The target is a response regulator from Alphaproteobacteria.

Target sequence: MPLTGKRILVVEDEPIIAFSLEDMLLEDGADVVAVGSLEEGLDQVKAGAFDFAILDINLHGKKSYPIAFELVRKGVRFVFASGYGDAEHPAELADVTTLTKPYVLDDIRDIAIDN

Starting nanobody, numbered sequentially rather than by an antibody scheme: EVQLVESGGGLVQPGGSLRLSCAASGRTDFVYAMAWFRQAPGQEREFVAGIDLIDDSILYADSVRGRFTNSRDNSKNTLYLQMNSLRAEDTAVYYCAARPYTPDEDISLLRLYSYWGQGTLVTVSS

Predicted starting complex, target first:
């Protein structure tokens, strides 16, 4: 399993998309935590230890940047996911990879494995 | 850019009530707390009430607790301050403020607020 031993956080407010990502990562052997809100995502990053994260840019009308800043502070690799035209990221996050929806499974898998 | 526009200020007798509104527009998806501050002549700007937009918790200054109610509408683009049992010491310019995310969760910290309205005057006078 390519992701065996990896603990991965998924922050995605659309349940069908979250289930699809979780199923894909579980099939590769990951330990997955999926949450759907800014508050839950922040709680998880502060409390948990993750190897990688996939972070939707927009969560219920707010940017997910609070979660992103905490991931950076903890040294956790992550990618943004975008379904629409990009907003400019804060300068501190300018180098973070952003994947455009719909997800290409191999792109997500390849980034998570290279961790 | 976030724009904040206050309204609802005016002249009121002691014991009266006013409701302040703050309409937010622009890049509100980057705003993670909103608050009311006030400034009386010759005084420092002081925290009155605020809402943390991540967990919806509300904080009041001790001087207004029980008299003022902070709330927002279902769209969450407008912040309200219901001010009851007004006193002469409540006379001030009231400012709506908004801030981006910071690791410091204390929403009363004036220095962390980046966006400010122009203020609305509340005068409590007999």
């Amino acid at each position: 399993m390519p992701l065996t031993g990896k603990r991965i956080l998924v922050v995605e407010d659309e349940p069908i998309i979250a289930f699809s990502l979780e199923d894909m990562l579980l099939e590769d052997g990951a330990d997955v935590v999926a949450v759907g809100s800014l508050e839950e995502g922040l709680d998880q990053v502060k409390a948990g230890a993750f190897d990688f994260a996939i972070l939707d840019i927009n969560l219920h009308g707010k940017k997910s940047y609070p979660i992103a800043f905490e991931l950076v502070r903890k040294g956790v690799r992550f990618v943004f996911a975008s379904g629409y035209g990009d907003a400019e990221h804060p300068a501190e996050l300018a180098d973070v990879t952003t994947l455009t929806k719909p997800y290409v499974l191999d792109d997500i898998r390849d980034i998570a494995i290279d961790n | 850019e976030v724009q904040l526009v206050e309204s609802g200020g005016g002249l009121v007798q002691p014991g009266g009530s006013l409701r302040l509104s703050c309409a937010a527009s622009g890049r509100t998806d980057f705003v993670y707390a909103m608050a009311w501050f006030r400034q009386a002549p010759g005084q420092e700007r002081e925290f009155v009430a605020g809402i943390d937009l991540i967990d919806d918790s509300i904080l009041y200054a001790d001087s207004v607790r029980g008299r003022f109610t902070n709330s927002r509408d279902n769209s969450k683009n407008t912040l309200y301050l219901q001010m009851n049992s007004l006193r002469a010491e409540d006379t001030a310019v009231y400012y709506c403020a908004a801030r981006p995310y910071t690791p410091d969760e204390d929403i009363s910290l004036l220095r962390l607020y980046s966006y400010w309205g122009q203020g609305t005057l509340v005068t409590v006078s007999s």

Every structure and outcome here is a computational prediction, not a laboratory measurement.

## Design 1: V31D and E105D

The nanobody's Val31, in CDR1, hydrogen-bonds through its backbone to target Lys62, while Glu105, in CDR3, forms a salt bridge with target Lys46. All told, the V31D/E105D variant is predicted to bind more weakly than the starting design, which remains the running best. Its pose is too uncertain to show which swap is responsible.

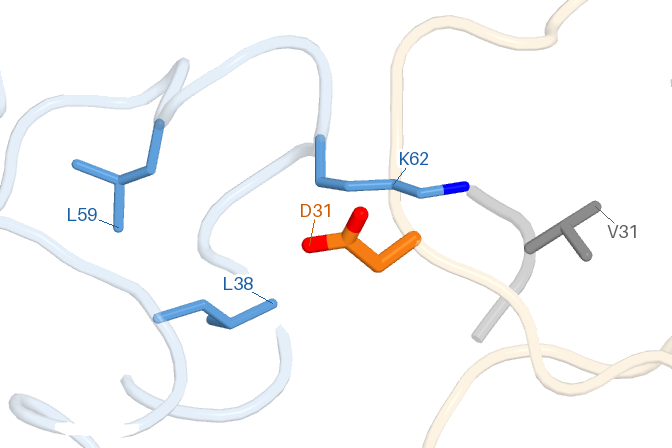
V31D is overlaid on the earlier pose near target Leu38, Leu59 and Lys62, with the old side chain gray, the new one orange and target residues blue. These views use one predicted model apiece and draw its polar contacts as dashes; some don't hold up in repeat predictions, and the text doesn't count them.

## Design 2: I54S and Y101F

Ile54 in CDR2 rests against target Leu38, Glu39 and Leu42. Tyr101 in CDR3 lies on target Pro66 and Phe69 and hydrogen-bonds to Glu70. Predicted binding is impaired, and no reliable pose emerges. Serine offers less nonpolar surface and phenylalanine lacks the hydroxyl, so either loss could matter.

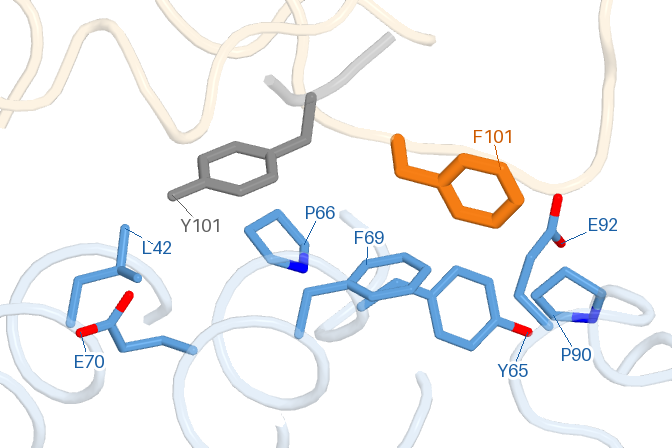
Y101F is shown with target Pro66, Phe69 and Glu70.

## Design 3: T28I, L53Y and I54N

Thr28 in CDR1 makes a backbone hydrogen bond to target Lys62, which Leu53 in CDR2 only grazes. Ile54 covers the target's Leu38 and Leu42. The combination is unfavorable for predicted binding and leaves the pose unresolved. Polar asparagine may suit the leucines poorly, though the other swaps could contribute.

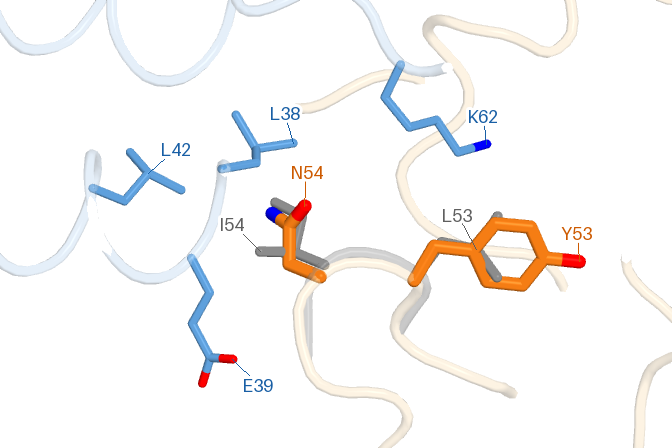
I54N and L53Y are overlaid on the earlier pose near target Leu38, Leu42 and Lys62.

## Design 4: P103Y

Here P103Y is examined, at a CDR3 proline that just brushes target Glu70. Predicted binding is essentially unaffected, so the starting design stays. Tyrosine contacts target Phe69 and Arg73 and hydrogen-bonds to the Phe69 backbone, but these additions bring no clear gain.

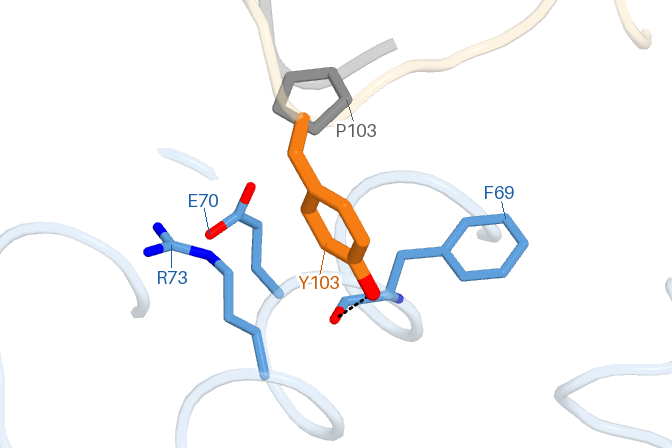
P103Y is shown with target Phe69, Glu70 and Arg73.

## Design 5: P103H

The same proline, with its marginal contact to target Glu70, becomes histidine. All told, the P103H variant is predicted to bind more strongly and becomes the running best. His103 hydrogen-bonds to target Glu70 and Arg73 and leans against Arg73. Its ring can both donate and accept hydrogen bonds, which probably suits this oppositely charged pair. The gain comes despite the loss of backbone bonds from Thr28 and Asp29 to target Lys62 and Lys63.

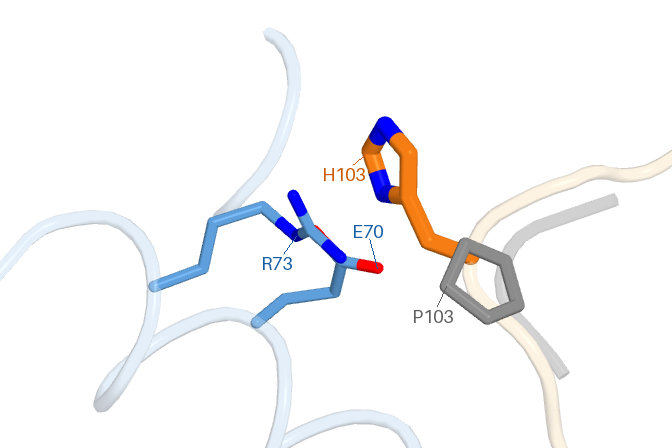
P103H is shown with target Glu70 and Arg73.

## Design 6: D55G

Asp55 in CDR2 sits close to target Glu39, which is also negatively charged. Binding-wise, the D55G variant is predicted to be severely impaired, and it has no dependable pose. Removing the like charge is not enough, perhaps because glycine also gives up side-chain packing and loosens the loop.

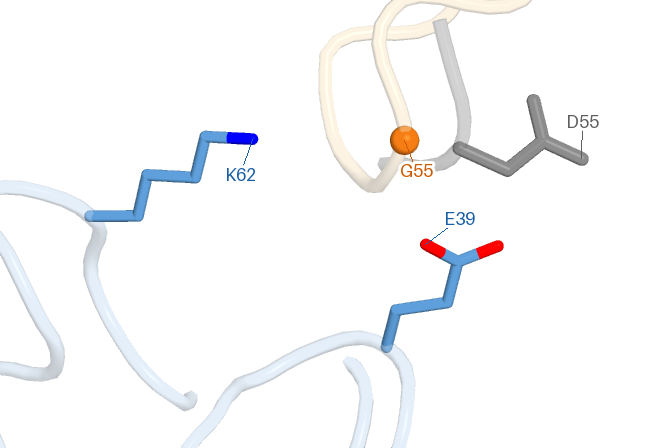
D55G is shown with target Glu39 and Lys62.

## Design 7: D55H

Histidine now replaces the aspartate facing target Glu39. D55H is favorable for predicted binding and joins P103H in the running best. His55 packs against Glu39, probably relieving the repulsion while still filling the space. Elsewhere, Tyr101 and the His103 backbone gain hydrogen bonds to target Lys46.

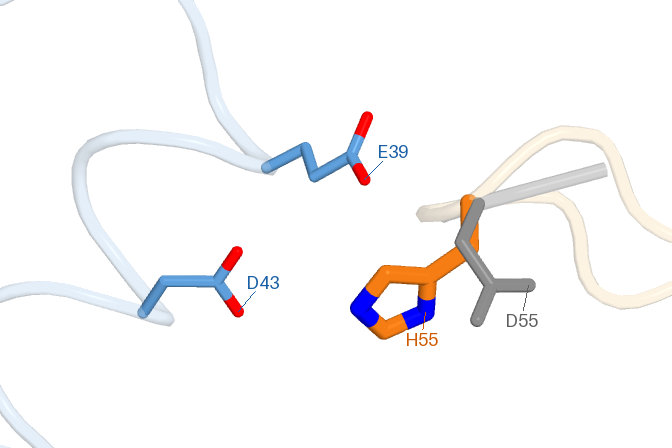
D55H is shown with target Glu39 and Asp43.

## Design 8: I54Y, Y101I and H103Y

Here three contact residues are examined together. Ile54 touches target Leu38, Glu39, Leu42 and Pro66; Tyr101 spans target Leu42, Pro66, Phe69 and Glu70; and His103 bonds to target Lys46, Glu70 and Arg73. Predicted binding is greatly diminished, with no credible pose. Isoleucine cannot reproduce Tyr101's side-chain hydrogen bonds, and tyrosine may crowd position 54, but the effects cannot be separated.

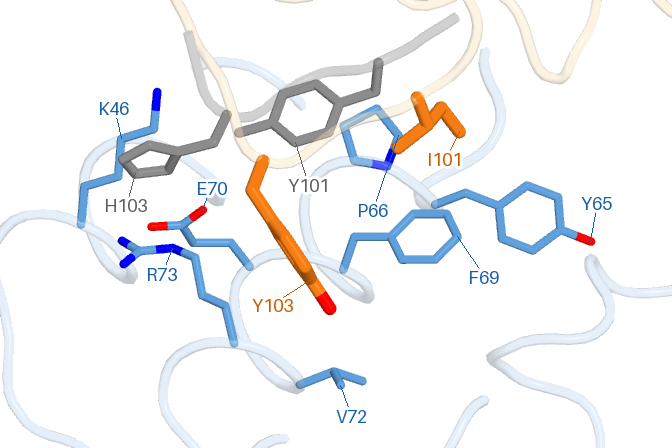
Y101I and H103Y are shown with target Lys46, Phe69, Glu70 and Arg73.

## Design 9: L53V and Y101M

Leu53 has only a glancing contact with target Lys62, whereas Tyr101 packs broadly and hydrogen-bonds to target Lys46 and Glu70. All told, this variant is predicted to bind far more weakly, and its placement is uncertain. Losing the tyrosine's ring and hydroxyl seems the likelier cause, although L53V is not tested alone.

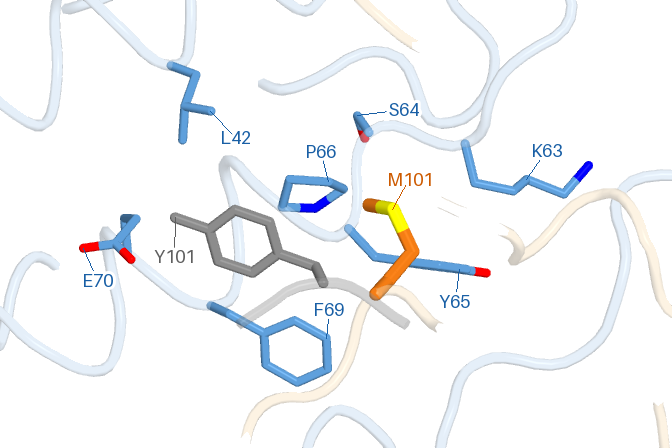
Y101M is overlaid on the earlier pose near target Leu42, Pro66, Phe69 and Glu70.

## Design 10: D29S and H103R

Asp29 in CDR1 lies against target Lys63, and His103 links target Glu70 and Arg73. Modelled binding is sharply impaired, without a trustworthy pose. Arginine may be repelled by the target's Arg73, while serine removes a negative charge beside Lys63.

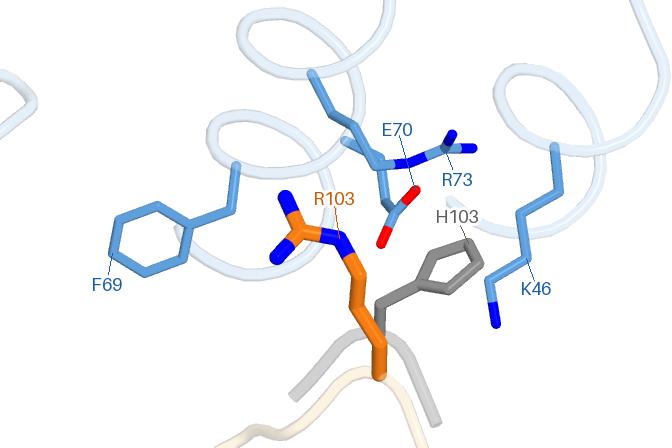
H103R is shown with target Lys46, Glu70 and Arg73.

## Design 11: H55D, H103P and S114A

His55 contacts target Glu39, His103 bonds to target Lys46, Glu70 and Arg73, and Ser114 in CDR3 has no lasting target contact. The set is strongly unfavorable for predicted binding and yields no settled pose. It undoes both earlier gains, which plausibly explains the drop, though S114A may contribute.

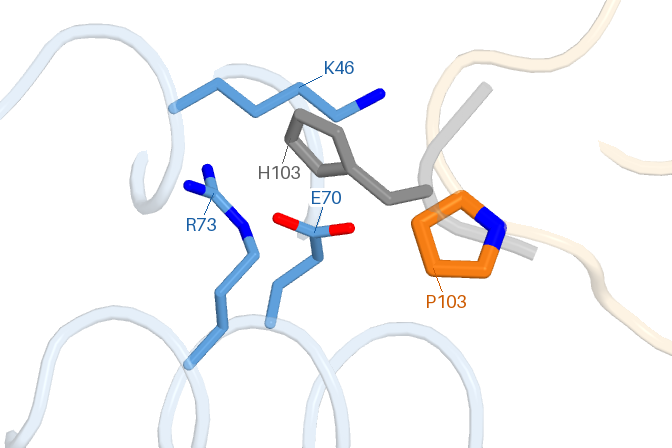
H103P is shown with target Lys46, Glu70 and Arg73.

## Design 12: Y32N, I54N and E105S

Tyr32 in CDR1 rests on target Pro66 and hydrogen-bonds to the Lys63 backbone. Ile54 also touches Pro66 and the target's leucines, while Glu105 pairs with target Lys46. Predicted binding is much diminished by the three swaps, and the pose is indeterminate. Small polar residues probably leave the nonpolar patch around Pro66 poorly covered.

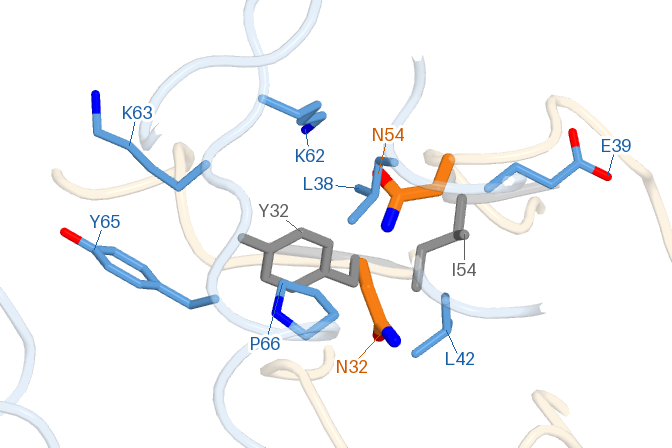
I54N and Y32N are overlaid on the earlier pose near target Leu38, Leu42, Lys63 and Pro66.

## Design 13: D29L, H103Y and E105N

Asp29, His103 and Glu105 meet charged target residues: Lys63, the Glu70 and Arg73 pair, and Lys46, respectively. All told, the variant is expected to bind far more weakly, with no reliable pose. Tyrosine at 103 was earlier no better than proline, so it may forfeit histidine's advantage, but two acidic groups disappear as well.

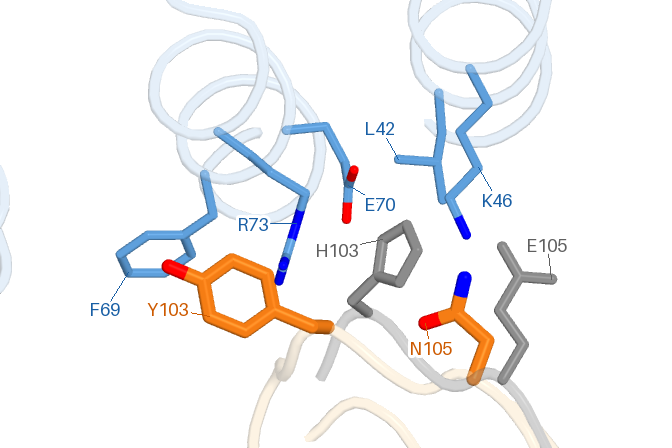
H103Y and E105N are overlaid on the earlier pose near target Lys46, Glu70 and Arg73.

## Design 14: D29W, Y32M and Y101I

Asp29 touches target Lys63, and both tyrosines combine packing on target Pro66 with hydrogen bonds. Binding-wise, the variant is predicted to be greatly impaired, and it cannot be placed with confidence. The replacements are all hydrophobic, suggesting that nonpolar surface alone cannot substitute for the original shapes and polar groups.

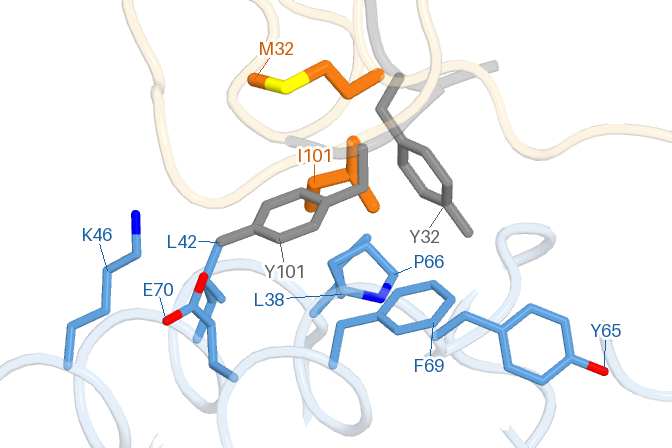
Y101I and Y32M are overlaid on the earlier pose near target Leu38, Pro66, Phe69 and Glu70.

## Design 15: F30I, E105D and L110P

Phe30 in CDR1 contacts target Tyr65 and Pro90, Glu105 pairs with target Lys46, and Leu110 in CDR3 has no persistent target contact. The trio is favorable for predicted binding, and all three enter the running best.

Ile30 settles against target Lys63 and Tyr65, and Thr28 and Asp29 regain their backbone bonds to target Lys62 and Lys63. Neither Asp105 nor Pro110 steadily touches the target, and Lys46 loses its salt bridge and its hydrogen bonds with Tyr101 and His103. Better seating of CDR1 may outweigh these losses, although no single swap can be credited.

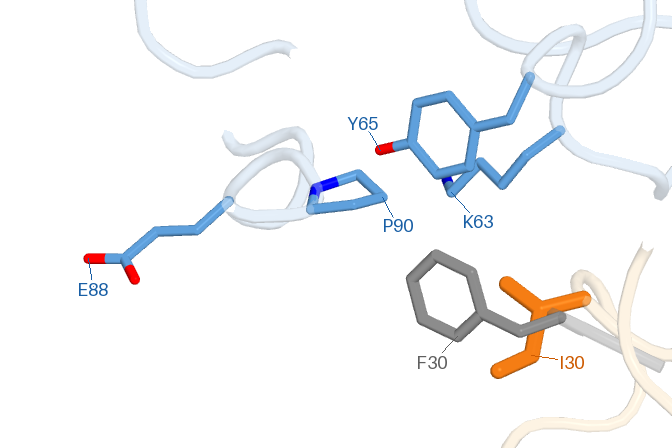
F30I is shown with target Lys63, Tyr65 and Pro90.

## Design 16: I54K, Y101M and H103K

Here the swaps fall on Ile54, against the target's leucines; Tyr101, on target Pro66, Phe69 and Glu70; and His103, at target Glu70 and Arg73. Predicted binding is drastically diminished, and no convincing pose remains. The lysines would bring positive charge to a nonpolar patch and close to Arg73, possibly compounding the loss of the tyrosine.

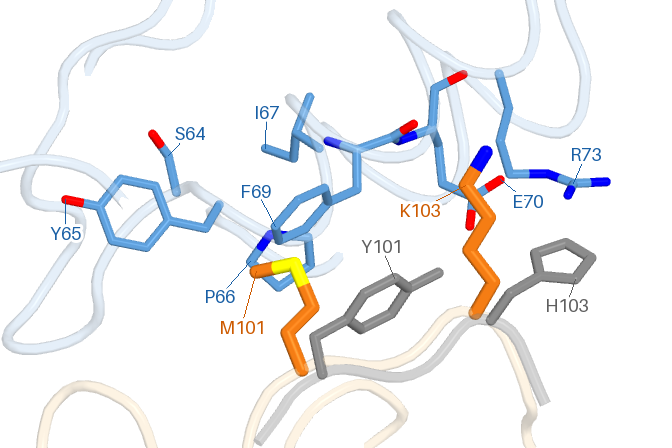
H103K and Y101M are overlaid on the earlier pose near target Pro66, Phe69, Glu70 and Arg73.

## Design 17: I30M, Y32T and H103L

Ile30 touches target Lys63 and Tyr65, Tyr32 covers target Leu38, Lys62 and Pro66, and His103 bonds to target Glu70 and Arg73. All told, this variant is predicted to bind more weakly.

The nanobody shifts. Met30 reaches target Tyr65, Phe69 and Pro90, Thr32 only skims Pro66, and Leu103 touches Arg73 without hydrogen bonding. Target Lys62 gains backbone bonds from Leu53 and Ile54 and a salt bridge with Asp56. These apparently fail to compensate for the losses, which include the bonds from Thr28 and Asp29 to target Lys62 and Lys63.

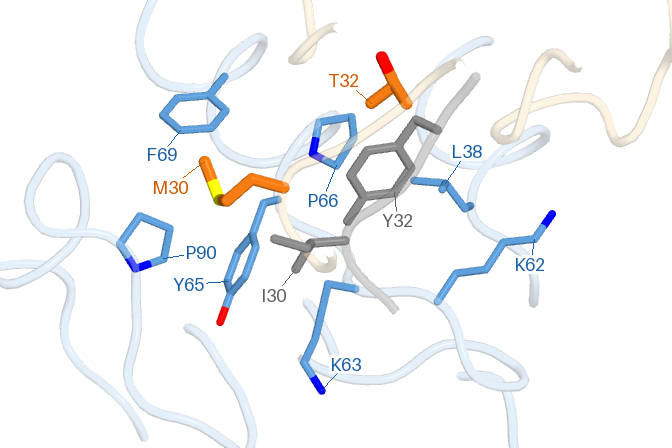
I30M and Y32T are shown with target Leu38, Tyr65, Pro66, Phe69 and Pro90.

## Design 18: H55R and I58T

In the running best, His55 lies against target Glu39 and hydrogen-bonds to Asp43, while Ile58 in CDR2 makes no stable target contact. Predicted binding is improved, and both swaps are kept. Arg55 retains the packing on Glu39 and forms a salt bridge with Asp43, while Thr58 still has no steady contact. Charge complementarity is the likely explanation, though an indirect effect of I58T is possible.

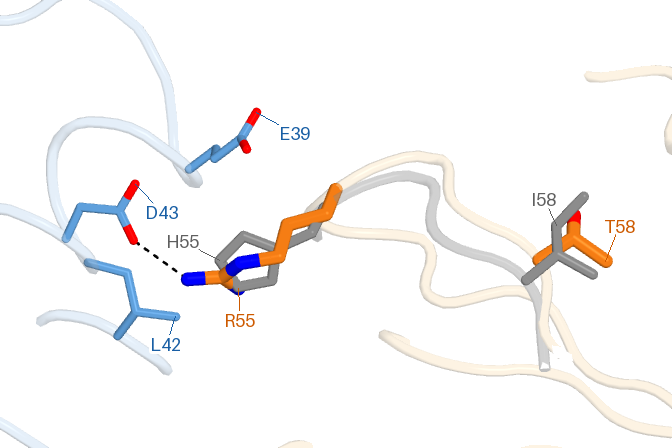
H55R and I58T are shown with target Glu39, Leu42 and Asp43.

## What the target wants from a binder

Design 18 is the overall best, with a confidently modelled interface and far better predicted binding than the start. Relative to the starting nanobody, it carries F30I, D55R, I58T, P103H, E105D and L110P.

Final sequence: EVQLVESGGGLVQPGGSLRLSCAASGRTDIVYAMAWFRQAPGQEREFVAGIDLIRDSTLYADSVRGRFTNSRDNSKNTLYLQMNSLRAEDTAVYYCAARPYTHDDDISLPRLYSYWGQGTLVTVSS

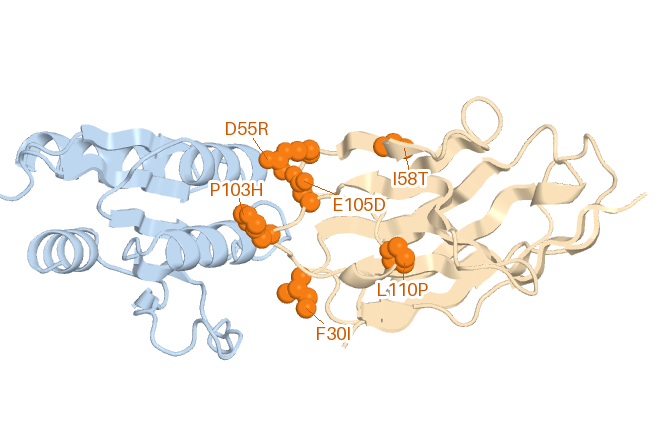
The final complex is shown with the target pale blue, the binder pale orange and side chains that differ from the start as orange spheres.

The predictions favor a CDR1 that grips the target's Lys62 and Lys63 loop through backbone hydrogen bonds at binder positions 28, 29 and 31, with Asp29 supplying a salt bridge and Ile30 packing alongside. On the target's helices, they favor Tyr32 and a nonpolar Ile54 over Leu38 and Pro66, and Tyr101 across Pro66, Phe69 and Glu70. Every design replacing one of these three fares worse, although always with other swaps present.

The clearest single-swap evidence concerns binder positions 55 and 103. Position 55 faces acidic target residues Glu39 and Asp43, where the predictions favor histidine or, apparently more so, arginine, and disfavor aspartate and glycine. At 103 they favor histidine, which bonds to both target Glu70 and Arg73; tyrosine adds no clear benefit, and arginine, lysine and leucine appear only in poorer combinations. Contact with target Lys46 seems dispensable.